User: My target is an ArsR family transcriptional regulator from Rhizobium: MPDQATVDRFRVHDAAHYLRNMSHQTRLRIVCVLAGGERSVGELQDALDMPQAAVSQQLAKLRSGGIVTERRTGRQVYYRVIHSETIDLLQMLSGMFPAGDRGRS

My starting nanobody is: QVQLVESGGALVQPGGSLRLSCAASGFTFNFGVVRWYRQAPGKEREWVAGMVDFIDLTSYEDSVKGRFTISRDDARNTVYLQMNSLKPEDTAVYYCNVFKGREYWGQGTQVTVSS

Predicted starting complex, target first:
């Protein structure tokens, strides 16, 4: 049997939960937008061309997955990425699956 | 280590323009994610603009859309914020924020727009 300490050098169950909540086209797009800075639901609606209810539903899943959290600033509620390392993950994914007008990064 | 040096802040009349620079030192790599923030006296710091380089995404806070443009010069390892049609409410200290493996902040540059 493999050494349990080697297999469990990080919290694998929590990481799997995190990845499950990232694994959706719309949620990846939301996180990519939030990598550039905090956004309100209205700003995310505009960036993604989506209805408020749809954006709010996906944000709820991202929050439940420990990917985003909210921050209040005056009259506004802004969402932000909890772990800055998520940005590194997105960068790696973009290098694996580049768009037509963008090479490996 | 990455160091960020902002420059270009000045006193300018309403309707004027300024270009802020954020130069990184210590390497020649492209920036990963670059953001501009600003903080007016007595107010909380607010996000102004962002560039997510690896997906070629730029975005702007509503009040600056059409007036501010974020851009990058890889040869100089520098990011710019071009600010046109400046208004008194744009008066603030402007901060460069970069994420590349970790988060870095500049010390800020003062922009003052007054008649």

Where does it sit on the target?

Advisor: It is modelled across two helical stretches, around target C32 to G36 and S84 to S94, and the loop carrying target R39. Binder F54 and F99 lie against the second stretch, while binder R35, W47, V52, I55 and L57 meet the first. Numbering runs sequentially along each chain, with no antibody scheme. All structures and binding outcomes here are computational estimates, and none has been measured.

User: The first round is F54W. Would it bind better or worse than the starting design?

Advisor: Worse, by prediction. In CDR2, binder F54 rests against target I87, L90, Q91 and S94, a partly hydrophobic helix face. The tryptophan variant cannot be placed reliably. Its larger ring may not fit, though there are no dependable new contacts to confirm that.

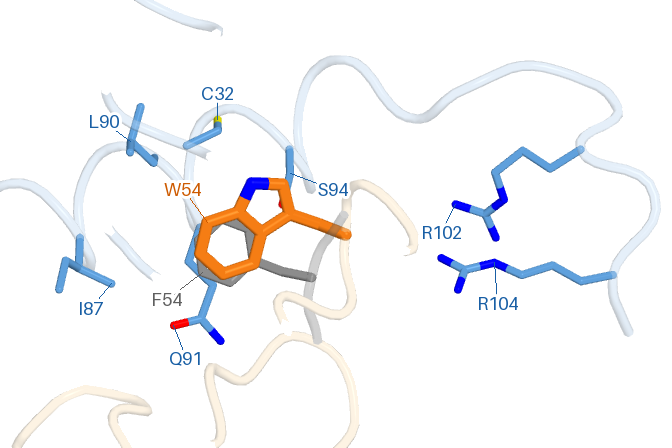
F54W, with the old side chain gray, the new one orange and target residues including I87, L90, Q91 and S94 blue. Only one of the repeated predictions is pictured each time, with dashes for its possible hydrogen bonds; a bond that most other predictions lack is treated as absent in the text.

User: Is G32I going to bind the target worse?

Advisor: No, it is predicted to bind about equally, so it is not kept. Binder G32 in CDR1 has no steady contact. Isoleucine reaches target I87 and Q91, but binder F54 loses I87, so the gain and loss may cancel.

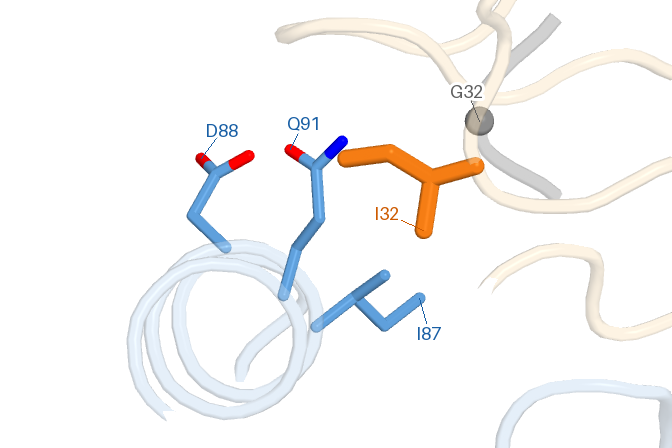
G32I with target I87, D88 and Q91.

User: Summarise the binding consequence of N30G.

Advisor: Predicted binding is unaltered, and N30 stays. Neither asparagine nor glycine at this CDR1 position keeps a contact with the target, which fits the neutral result.

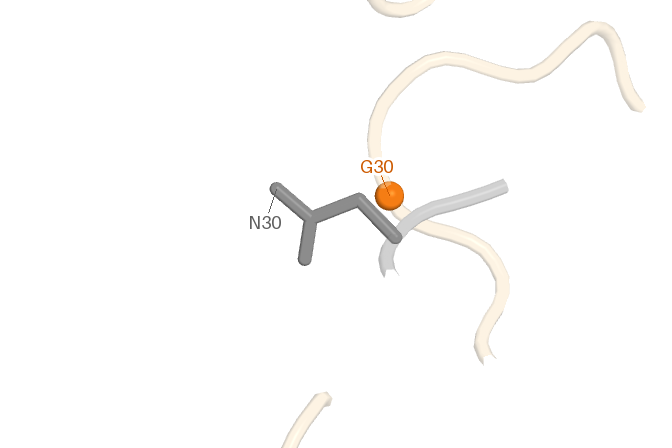
N30G, with no target residue near enough to draw.

User: Is V34A a stronger or a weaker binder than the best design so far?

Advisor: Neither; it is modelled as equivalent and is set aside. This CDR1 position has no lasting target contact with either side chain. Elsewhere, binder F54 loses target I87, while binder D62 moves away from the like charge of target D46.

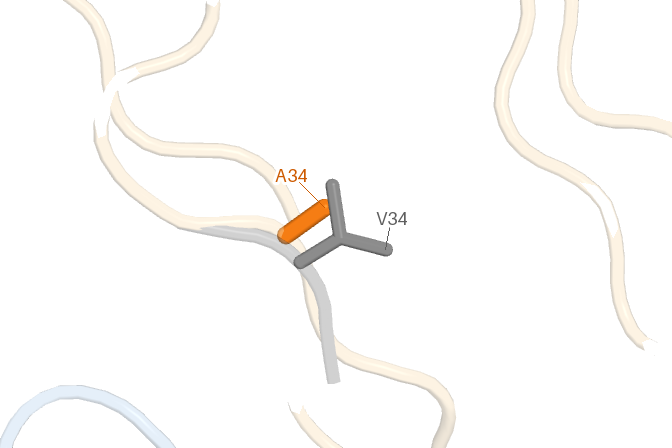
V34A, with no target residue within drawing distance.

User: Does G50E represent an improvement?

Advisor: No, a predicted regression. Binder G50 in CDR2 only grazes target G36, and the glutamate variant has no reliable pose. Where two glycines approach each other, there may be little room for a long, charged side chain.

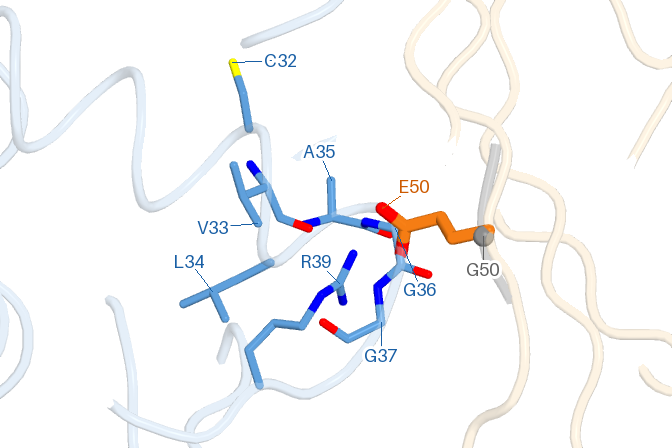
G50E laid onto the earlier design's pose, with target residues including A35, G36, G37 and R39.

User: Can I order G50V without worrying about losing binding?

Advisor: No, binding is expected to drop. The light touch on target G36 again gives way to an uncertain placement. Valine is uncharged, so the two substitutions together suggest a problem with bulk, or with losing glycine's backbone freedom.

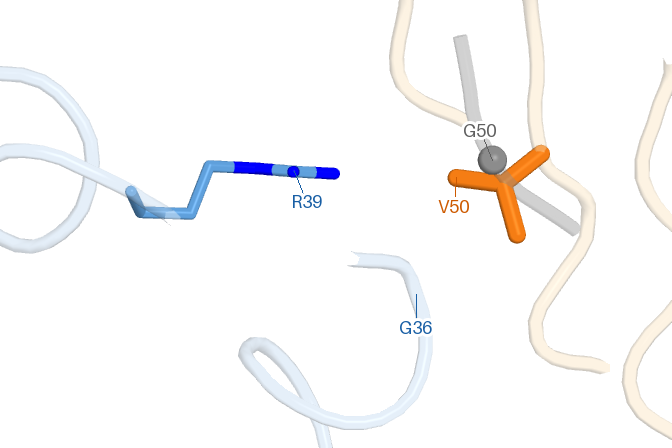
G50V with target G36 and R39.

User: Would F54Q bind better or worse than the best design so far?

Advisor: Worse in the predictions, so the starting design still stands. No trustworthy pose emerges to replace the phenylalanine's packing on target I87, L90, Q91 and S94. A polar amide is plausibly a poor partner for the isoleucine and leucine in that patch.

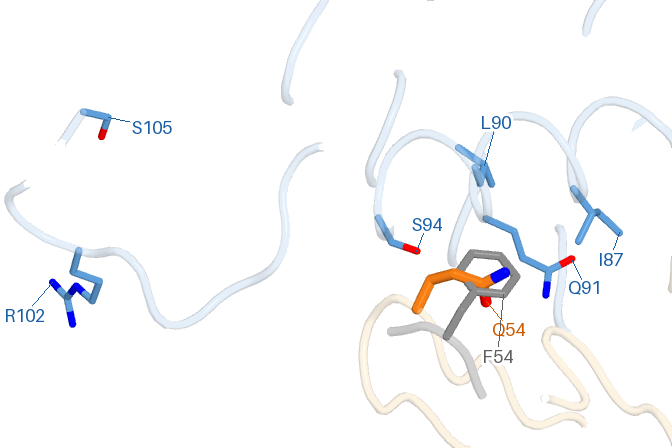
F54Q with target residues including I87, L90, Q91 and S94.

User: Is F99H going to bind worse?

Advisor: No, it is predicted to bind better, and it is carried forward. Binder F99 in CDR3 lies against target S84, I87 and D88. Histidine keeps that packing and adds hydrogen bonds to D88 and the backbone of S84. A ring with polar nitrogens seems to suit this polar end of the helix, since phenylalanine's side chain cannot form those bonds. Binder E44 also gains a salt bridge to target R71.

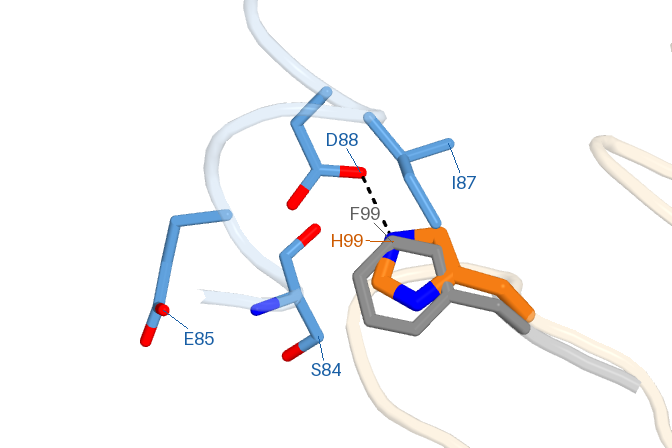
F99H with target S84, E85, I87 and D88.

User: Summarise what adding L57Y does to binding.

Advisor: Predicted binding is enhanced, and L57Y joins F99H. Binder L57 in CDR2 touches target V33, and the longer tyrosine spans target V33 and A47. The pose also shifts: binder V33 meets target A35, binder F54 meets target C32, and binder I55 meets target V33. The salt bridge to target R71 goes, as do binder F54's contact with target I87 and binder S59's hydrogen bond to target R39. Broader hydrophobic packing may outweigh those losses.

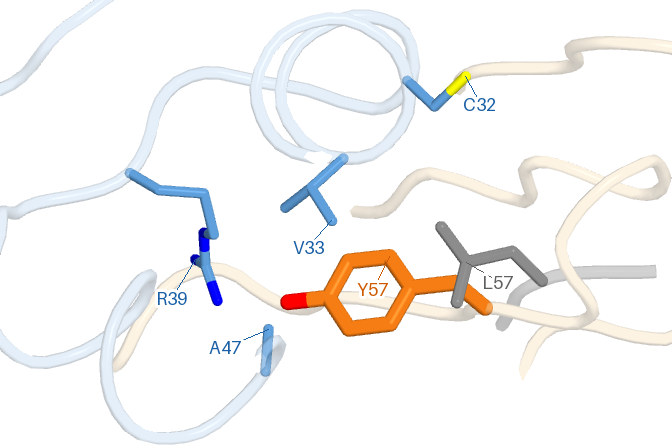
L57Y with target C32, V33, R39 and A47.

User: Which describes G101K, a stronger binder than the best design so far or a weaker one?

Advisor: A weaker one, as modelled. Binder G101 in CDR3 hydrogen bonds through its backbone to target D88, whereas lysine only brushes that residue. Despite the opposite charges, no salt bridge appears. Glycine may permit a loop shape that lysine disfavors.

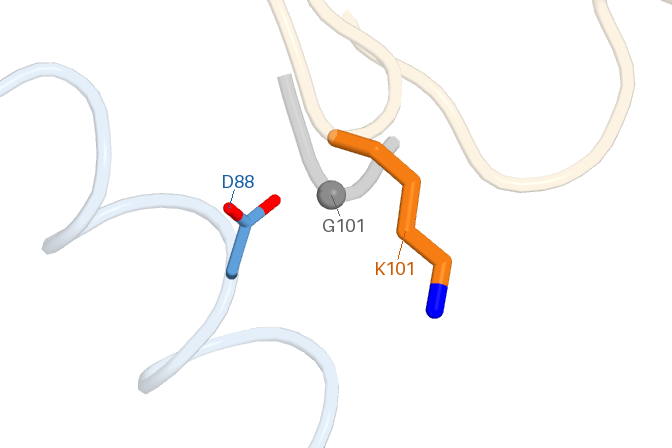
G101K with target D88.

User: Does I55L improve binding?

Advisor: No, it is computed to be a step back. Binder I55 in CDR2 covers target C32 and V33, but leucine holds only C32. Binder V33, F54 and Y57 also lose target A35, C32 and A47, respectively, although the salt bridge to target R71 and binder F54's contact with target I87 return. The two side chains are the same size, so the position of the branch probably matters.

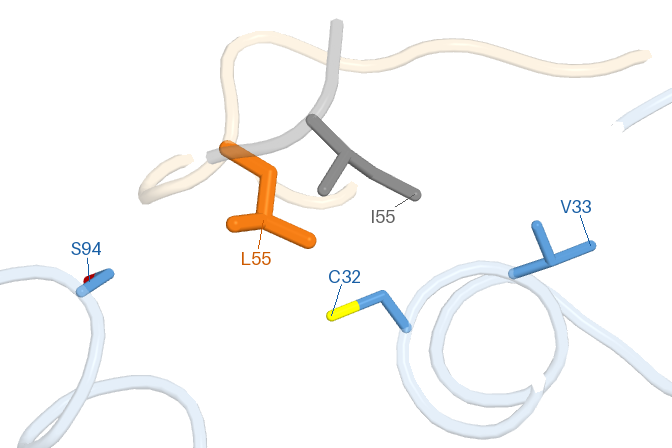
I55L with target C32, V33 and S94.

User: Can I order I55A without risking binding?

Advisor: No, predicted binding falls, so I55 stays. Alanine also keeps target C32 and misses target V33, and binder Y57 again loses target A47 amid other rearrangements. Both substitutions suggest that isoleucine's shape lets it bridge two target residues and support the neighboring packing.

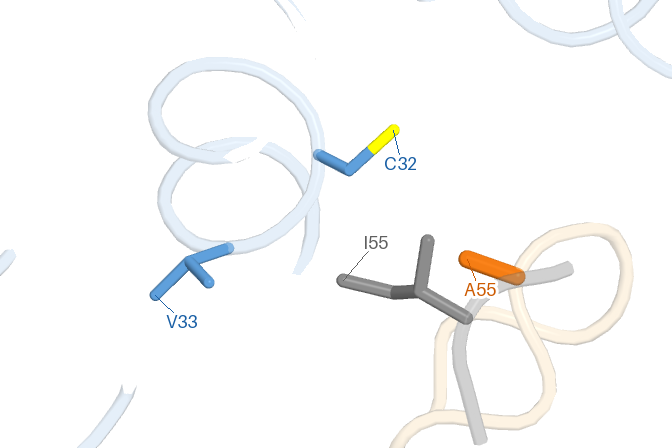
I55A with target C32 and V33.

User: Would R35D bind better or worse?

Advisor: Far worse, by prediction. Binder R35 in CDR1 hydrogen bonds to the backbone of target A35 and leans on target G36. With aspartate, no convincing pose is found. A short, negative side chain offers neither arginine's reach nor its hydrogen bond donors, which may explain the large loss.

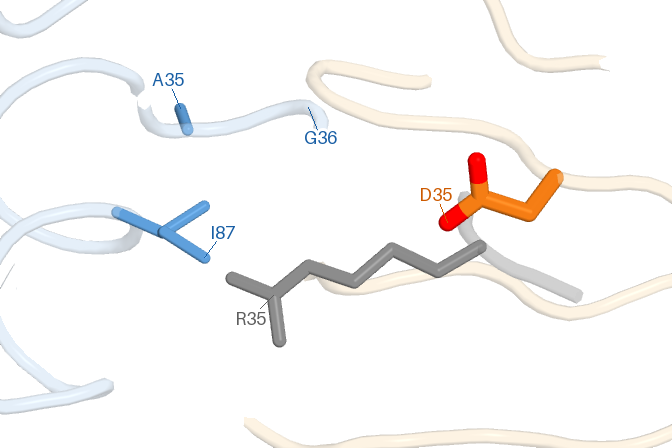
R35D with target A35, G36 and I87.

User: Is G50T going to bind worse than the best design so far?

Advisor: Yes, it is expected to bind worse, and glycine stays. Threonine turns a glancing contact with target G36 into real packing, and binder Y57 and S59 gain hydrogen bonds to target R39. However, target G36 loses its contact with binder R35 and its backbone hydrogen bond with binder W47, and binder V33 loses target I87. Added bulk seems to displace useful neighbors, which would also fit the glutamate and valine results.

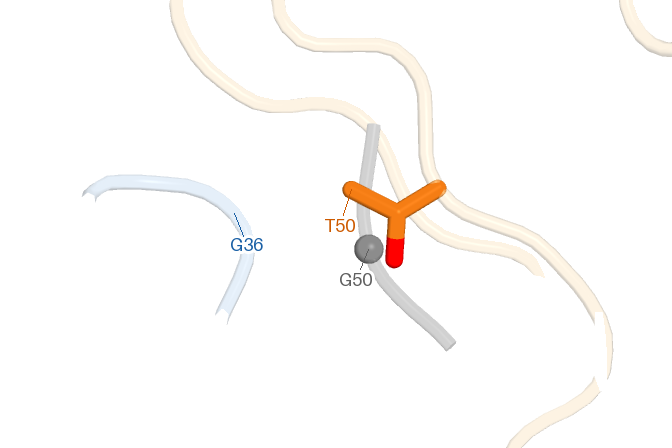
G50T with target G36.

User: Summarise the binding consequence of F54M.

Advisor: Modelled binding is enhanced, and the substitution is kept. Binder F54 at this stage touches target C32, L90, Q91 and S94, and methionine retains all but C32. Binder V52 picks up target C32, binder F31 reaches target S94, and the backbone of binder H99 bonds to target Q91. In exchange, binder V33 loses target I87, binder H99 its bond to the target S84 backbone, and binder G101 its bond to target D88. A flexible, nonpolar chain may settle on this helix in a way that bulky tryptophan and polar glutamine cannot, though those two are judged on the starting design.

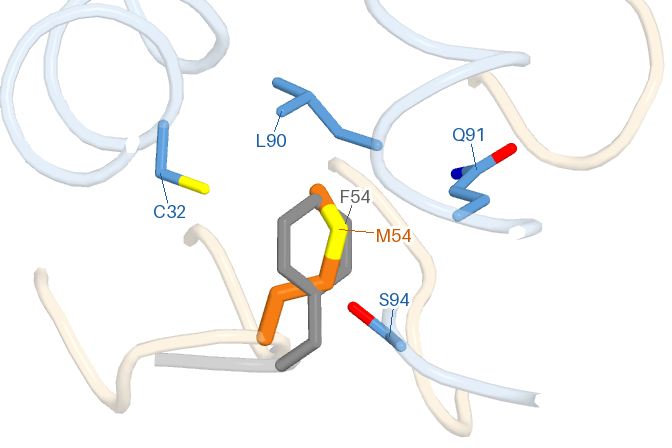
F54M with target C32, L90, Q91 and S94.

User: Does F29S make that design a stronger binder or a weaker one?

Advisor: A weaker one in the predictions, so F29 stays. Neither residue at this CDR1 position steadily touches the target, so direct contacts do not explain it. Binder F31 loses its backbone bond to target Q91 and its packing on target S94, and target C32 passes from binder V52 to M54. Phenylalanine may hold CDR1 in shape from within.

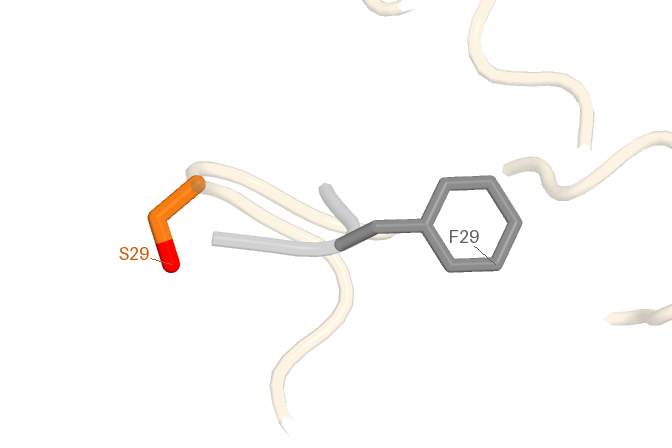
F29S, with the old binder laid onto the new pose and no target residue close enough to draw.

User: Is G32I an improvement when made on the best design so far?

Advisor: No; predicted binding is neither better nor worse, and it is not kept. In this round both glycine and isoleucine merely skim target Q91. Binder F31 gains target G95 and binder V33 regains target I87, but binder G101 loses its backbone bond to target Q91, apparently another even trade.

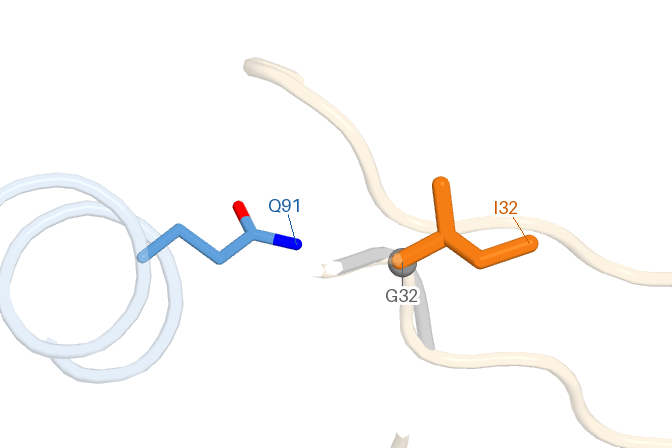
G32I with target Q91.

User: Which design comes out best overall?

Advisor: F54M+L57Y+F99H, which is predicted to bind far better than the start and has a confidently modelled interface. Its sequence is: QVQLVESGGALVQPGGSLRLSCAASGFTFNFGVVRWYRQAPGKEREWVAGMVDMIDYTSYEDSVKGRFTISRDDARNTVYLQMNSLKPEDTAVYYCNVHKGREYWGQGTQVTVSS

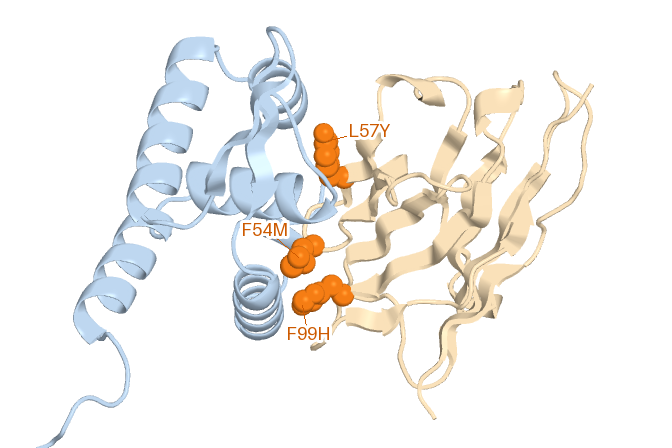
The whole final complex, with the target pale blue, the binder pale orange and the side chains that differ from the start as orange spheres.

User: What does this target want from a binder?

Advisor: Along the target helix from S84 to S94, the predictions favor a flexible, nonpolar methionine at binder position 54, against target L90, Q91 and S94. At binder position 99 they favor histidine, a ring that packs against target S84 and I87 while hydrogen bonding to target D88. The backbones of binder F31, H99 and G101 add bonds to target Q91.

Over target C32, V33 and A47, they favor well-fitted hydrophobic packing from binder V52, I55 and Y57. Near target A35 and G36, they favor binder R35 and W47 as hydrogen bond donors to the backbone, with binder G50 apparently leaving them room.

The substitutions tried at binder positions 30, 32 and 34 make little predicted difference. Elsewhere on the binder, the predictions argue against adding bulk at 50, tryptophan or glutamine at 54, leucine or alanine at 55, lysine at 101, serine at 29 and, most strongly, aspartate at 35.